The target was a metallopeptidase family protein from Eubacteriales, or possibly one domain of it. Its site was a mostly helical surface, with some loop, that mixed hydrophobic and charged side chains. The binder was a nanobody of 112 residues.

Target sequence: MMPDIDTFTAWTDEACERLPEIFFRDLNLGVVVSEDLKISPDAIDDDLFILGQYERSAMGKAIYIYYGSFMKMYSDYTDNEIKDMIYHVLKHEFTHHMEGLANFRDLEVEDEIQLARYKEMKKNDHK

Starting nanobody: EVQLVESGGGLVQAGGSLRLSCVASGINISDSIMAWYRQPPGNERDWVATIFGDLEYAADSVKGRFTVSRDNAKNTLYLQMNSLEPEDTATYYCWDFFNDIWGQGTLVTVSS

Numbering runs sequentially along each chain and follows no antibody scheme. All structures and binding effects here were inferred by computation, not observed.

## Trial 1: Phe97Leu and Phe98Gln

In the binder's CDR3, Phe97 rested against target Leu19, Phe23 and Lys91, while Phe98 touched target Thr95. Both made backbone hydrogen bonds to Lys91. Phe97Leu with Phe98Gln was evaluated for its effect on binding, and the prediction was unfavorable. The variant could not be placed reliably on the target. Losing aromatic surface may have mattered, but the substitutions could not be judged separately.

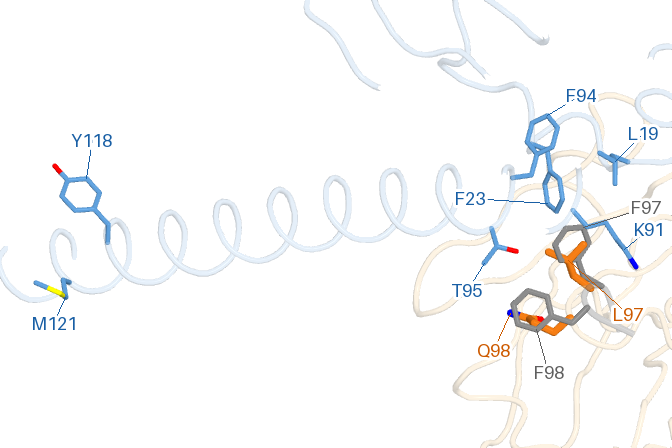
Phe97Leu and Phe98Gln near target Leu19, Phe23, Lys91 and Thr95, with old side chains gray, new ones orange and target residues blue. Each close-up shows one of several predicted models, with close polar atoms joined by dashes; the discussion ignores those that don't recur across predictions.

## Trial 2: Phe97Tyr

This substitution added a hydroxyl to the ring lying against target Leu19, Phe23 and Lys91. Compared with the parent, still the starting design, Phe97Tyr was predicted to give a poorer binder. No dependable bound structure emerged. A polar tip may have fitted badly in these largely hydrophobic surroundings.

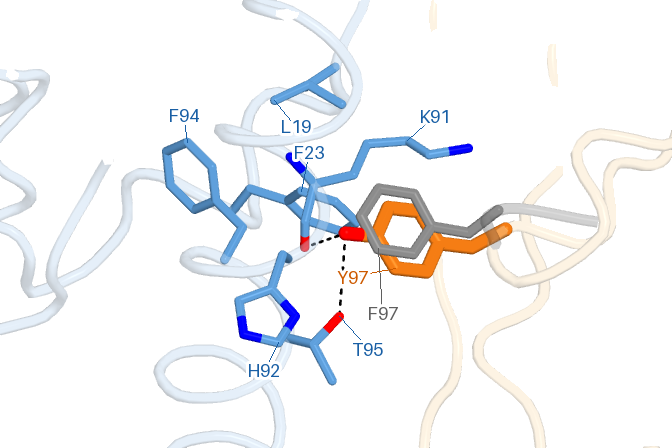
Phe97Tyr beside target Leu19, Phe23 and Lys91.

## Trial 3: Phe97Leu

Here leucine alone replaced the ring that met target Leu19, Phe23 and Lys91. The model suggested that Phe97Leu left affinity lower than before. The binding arrangement was again uncertain. Leucine is hydrophobic too, so phenylalanine's size and flat shape probably counted, and this substitution could have sufficed for the loss in trial 1.

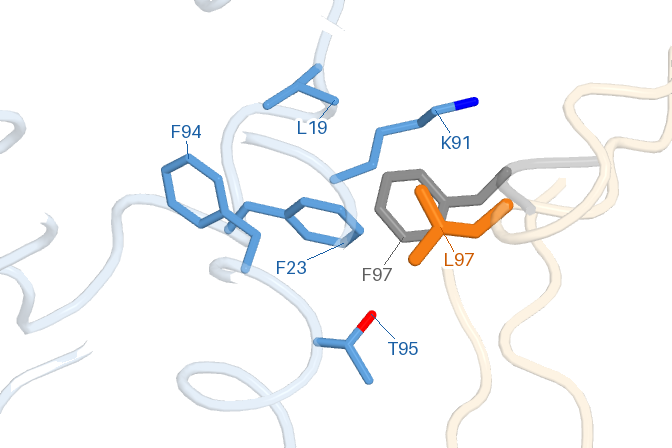
Phe97Leu beside target Leu19, Phe23 and Lys91.

## Trial 4: Trp95Phe

Trp95, at the start of the binder's CDR3, lay against target Pro20. Trp95Phe was expected to lower affinity. It yielded no trustworthy complex. Proline often stacks well on aromatic faces, and the smaller ring may have covered it less fully or supported CDR3 less well.

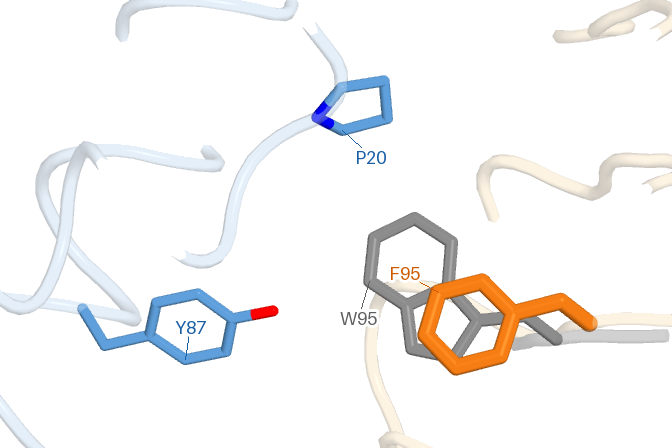
Trp95Phe with target Pro20 and Tyr87.

## Trial 5: Tyr57Phe and Phe98Glu

The binder's Tyr57, in CDR2, touched target Ile22 and Arg25, and its Phe98 touched target Thr95 and hydrogen-bonded to Lys91. If tested, Tyr57Phe with Phe98Glu was predicted to come out about level with the parent, which was retained. Phe57 kept Ile22 and exchanged Arg25 for target Met98. Glu98 lost Thr95 but kept the hydrogen bond, which used its backbone. Unless their effects cancelled, neither the tyrosine hydroxyl nor the ring at 98 seemed essential.

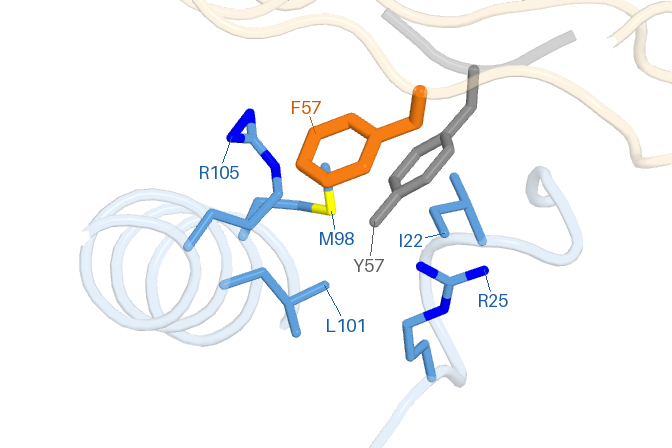
Tyr57Phe near target Ile22, Arg25 and Met98.

## Trial 6: Tyr57Glu

An acidic side chain replaced the tyrosine beside target Ile22 and Arg25. In a word, the prediction for Tyr57Glu was better, and this design became the parent. Glu57 still touched Ile22 and formed a salt bridge with Arg25. Glutamate plausibly suited both neighbors, offering methylene groups to the isoleucine and a negative charge to the arginine.

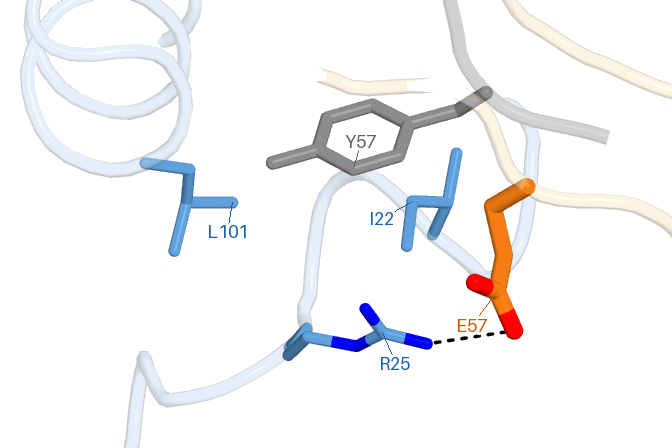
Tyr57Glu with target Ile22, Arg25 and Leu101.

## Trial 7: Phe97Glu

Glutamate next replaced the CDR3 ring that contacted target Leu19, Phe23 and Lys91. When Phe97Glu was evaluated for binding, the computed verdict was unfavorable. No clear binding mode was found. Although Lys91 offered an opposite charge, that probably could not repay removing the ring and putting a carboxylate against hydrophobic residues.

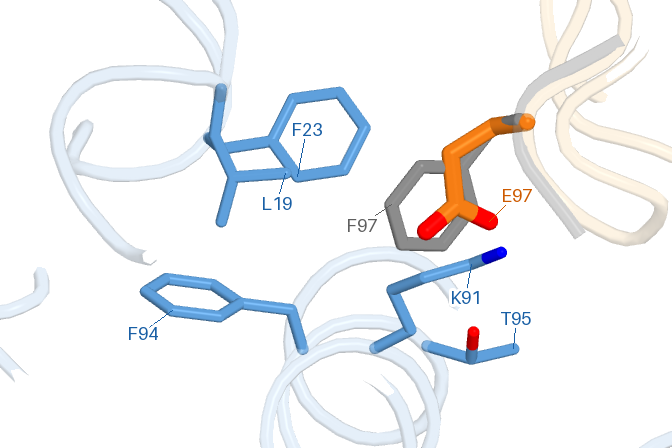
Phe97Glu, laid onto the parent's pose, near target Leu19, Phe23 and Lys91.

## Trial 8: Phe52Lys

The binder's Phe52, in CDR2, nestled against target Met98, Glu99, Ala102 and Phe104. Against the parent, Phe52Lys was predicted to make a far poorer binder. Its position on the target was unresolved. A flexible, charged chain likely could not replace a flat ring on this mostly nonpolar patch, even with Glu99 nearby.

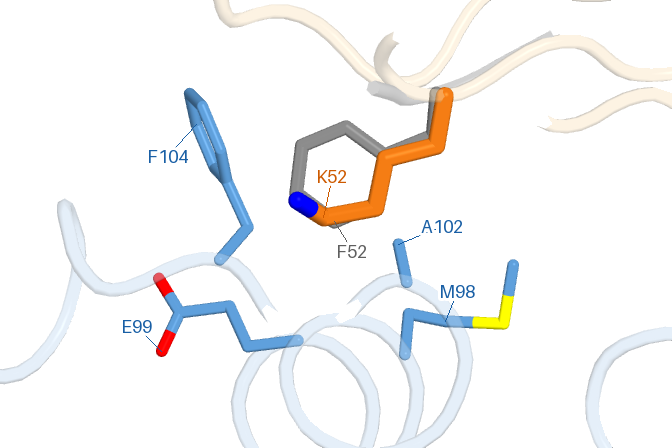
Phe52Lys, laid onto the parent's pose, near target Met98, Glu99, Ala102 and Phe104.

## Trial 9: Phe52Trp and Glu57Gln

These substitutions enlarged the ring facing target Met98, Glu99, Ala102 and Phe104, and neutralized the side chain paired with target Arg25. The model suggested that together they left affinity far lower than before. No reliable complex was obtained. Tryptophan may have been too bulky, and glutamine cannot form a salt bridge, but their shares of the loss were unknown.

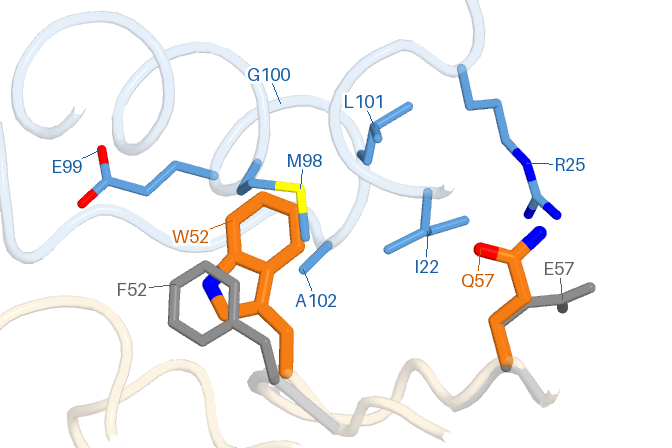
Phe52Trp and Glu57Gln, laid onto the parent's pose, near target Ile22, Arg25, Met98 and Glu99.

## Trial 10: Thr50Ile and Phe98Trp

The binder's Thr50, in CDR2, touched target Ile22, while its Phe98 now made only the backbone hydrogen bond to target Lys91. Thr50Ile with Phe98Trp was expected to raise affinity, and both were carried into the new parent. Ile50 reached target Phe23 as well as Ile22. Trp98 kept the hydrogen bond and settled against target His88, Lys91 and His92. Both probably buried more surface, though neither was tried alone.

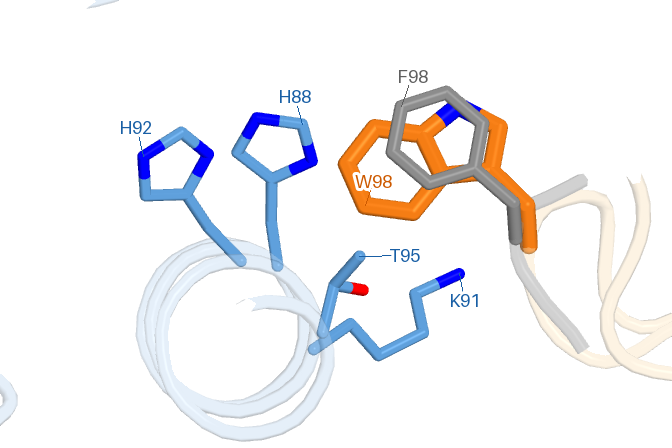
Phe98Trp with target His88, Lys91, His92 and Thr95.

## Trial 11: Phe52His

A smaller, more polar ring replaced the phenylalanine contacting target Met98, Glu99, Ala102 and Phe104. If tested, Phe52His was predicted to fall far behind the parent. His52 retained only Met98. Together with the lysine result, this suggested that the patch needed broad hydrophobic coverage, which aromatic character alone did not supply.

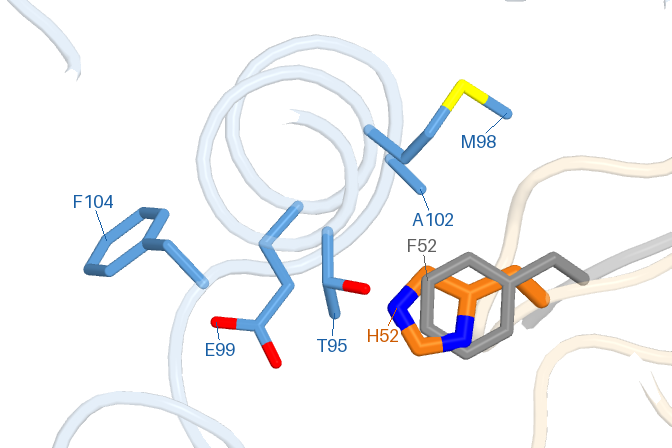
Phe52His near target Met98, Glu99, Ala102 and Phe104.

## Trial 12: Ile50Phe and Phe97Ile

The binder's Ile50 touched target Ile22 and Phe23, and its Phe97 touched target Leu19, Phe23 and Lys91. Summed up briefly, the prediction for Ile50Phe with Phe97Ile was much worse. The variant had no credible placement. Exchanging the ring and the branched chain preserved overall hydrophobicity, so shape probably mattered. The result fitted the earlier losses at 97, leaving the effect of Ile50Phe undetermined.

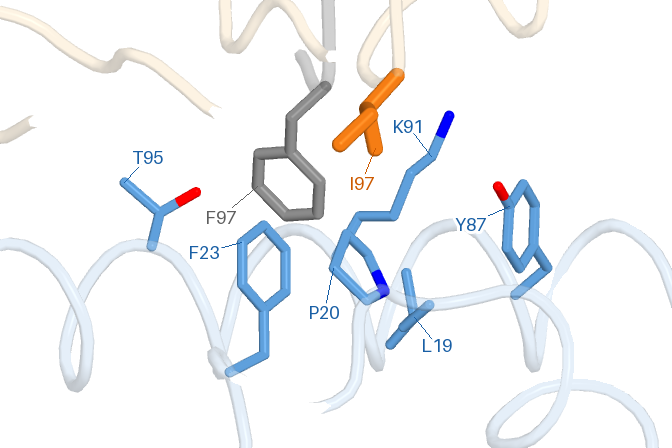
Phe97Ile near target Leu19, Phe23 and Lys91.

## Trial 13: Ile33Phe and Glu57Arg

The binder's Ile33, in CDR1, lay against target Phe23 and Met98, while its Glu57 touched target Ile22 and paired with Arg25. Ile33Phe with Glu57Arg was assessed for binding, and the prediction was strongly unfavorable. The bound geometry remained uncertain. Arg57 could have repelled Arg25, and Phe33 could have crowded its neighbors, so either or both might have been responsible.

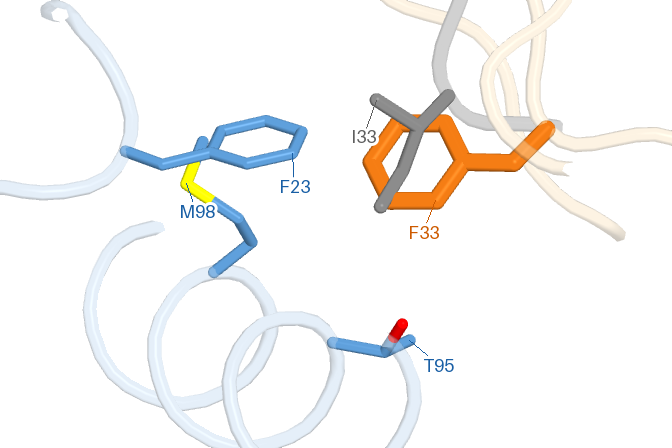
Ile33Phe near target Phe23, Thr95 and Met98.

## Trial 14: Asp31Leu

The binder's Asp31, in CDR1, sat close to the similarly charged target Asp106. Relative to the parent, Asp31Leu was predicted to leave binding essentially unchanged, and it was not kept. Leu31 removed the charge clash and touched target Phe104. Both looked helpful, so the contacts did not explain the neutral result.

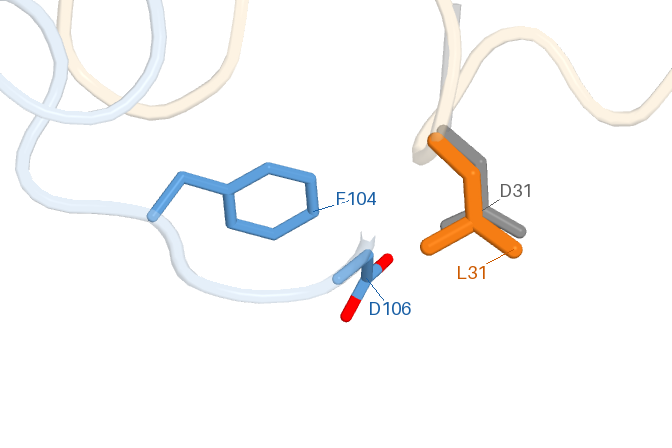
Asp31Leu with target Phe104 and Asp106.

## Trial 15: Ile33Thr and Ile50Leu

Both binder isoleucines touched target Phe23, with Ile33 also meeting target Met98 and Ile50 meeting target Ile22. The model suggested that Ile33Thr with Ile50Leu left affinity below the parent's. Thr33 made no lasting contact, whereas Leu50 kept its partners and added target Pro20.

Elsewhere, binder Phe97 regained its backbone hydrogen bond to target Lys91 but lost Leu19, while binder Phe52 and Trp98 lost target Phe104 and His88, respectively. Reduced hydrophobic contact at 33 was a plausible cause, though Leu50 might also have shifted the fit.

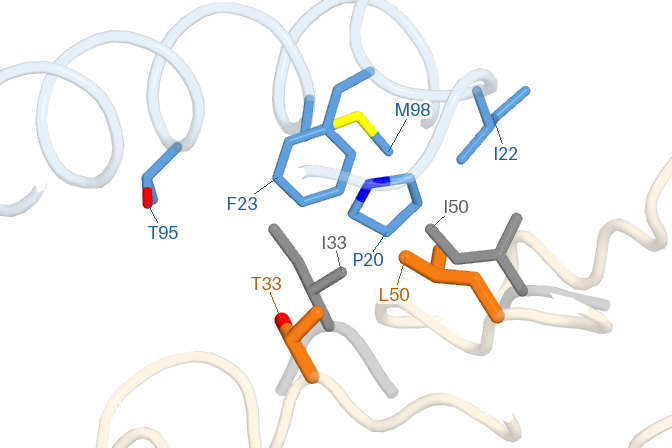
Ile33Thr and Ile50Leu near target Pro20, Ile22, Phe23 and Met98.

## Trial 16: Asp31Ser and Ile33Leu

Within CDR1, Asp31 lay near target Asp106, and Ile33 contacted target Phe23 and Met98. Asp31Ser with Ile33Leu was expected to reduce affinity. Ser31 had no persistent partner, Leu33 kept both contacts, and binder Phe97 recovered its backbone hydrogen bond to target Lys91. These contacts gave no clear reason for the loss. Since 31 had tolerated leucine, the altered branching at 33 was a tentative suspect.

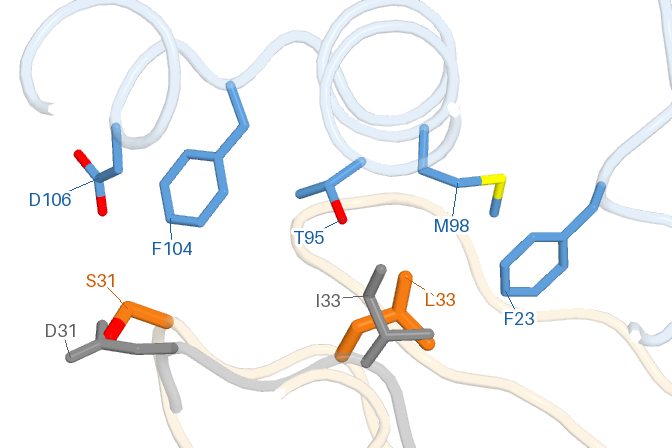
Asp31Ser and Ile33Leu near target Phe23, Met98, Phe104 and Asp106.

## Trial 17: Gly53Leu

The binder's Gly53, in CDR2, only grazed target Ala102. If tested, Gly53Leu was predicted to come out ahead of the parent, and it was adopted. Leu53 made fuller contact with Ala102, although neighboring Phe52 lost target Phe104. The added side chain probably covered nonpolar surface that glycine had left exposed.

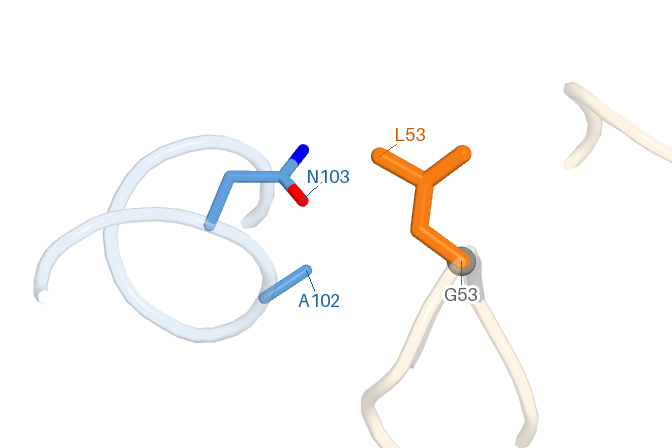
Gly53Leu beside target Ala102 and Asn103.

## What the predictions favored

The best design combined Thr50Ile, Gly53Leu, Tyr57Glu and Phe98Trp. It was predicted to bind far better than the starting nanobody, with moderate confidence in its modelled interface.

Final sequence: EVQLVESGGGLVQAGGSLRLSCVASGINISDSIMAWYRQPPGNERDWVAIIFLDLEEAADSVKGRFTVSRDNAKNTLYLQMNSLEPEDTATYYCWDFWNDIWGQGTLVTVSS

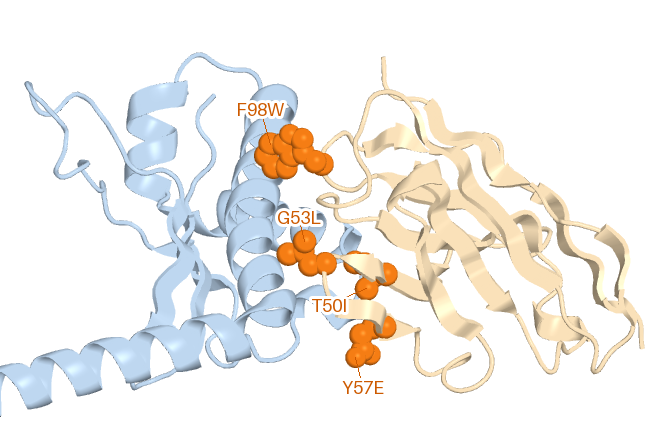
The final complex, with the target pale blue, the binder pale orange and side chains that differ from the start as orange spheres.

The predictions favored closely fitted hydrophobic side chains at the heart of the interface. These were binder Phe97 against target Leu19, Phe23 and Lys91, binder Phe52 against target Met98 and Glu99, and binder Trp95 against target Pro20. Isoleucine at 33 also appeared to suit target Phe23 and Met98, although it was never changed alone.

Around this core, predicted gains came from an acid at 57 facing target Arg25, leucine at 53 covering target Ala102, and the combination of Ile50 by target Ile22 and Phe23 with Trp98 by target His88, Lys91 and His92. Binder Trp47 and Leu55 added hydrophobic contacts, and Asp100 formed a salt bridge with target Arg18, but none was varied. Framework Lys63 remained near the positive Arg25, a possible repulsion that went untested.

The predictions argued against replacing either core phenylalanine, especially with polar or charged residues at 52, against shrinking Trp95, and, less directly, against giving up the negative charge at 57. A nearby opposite charge did not make up for a lost core ring, so the favored binder kept its hydrophobic core intact and built its additional contacts around it.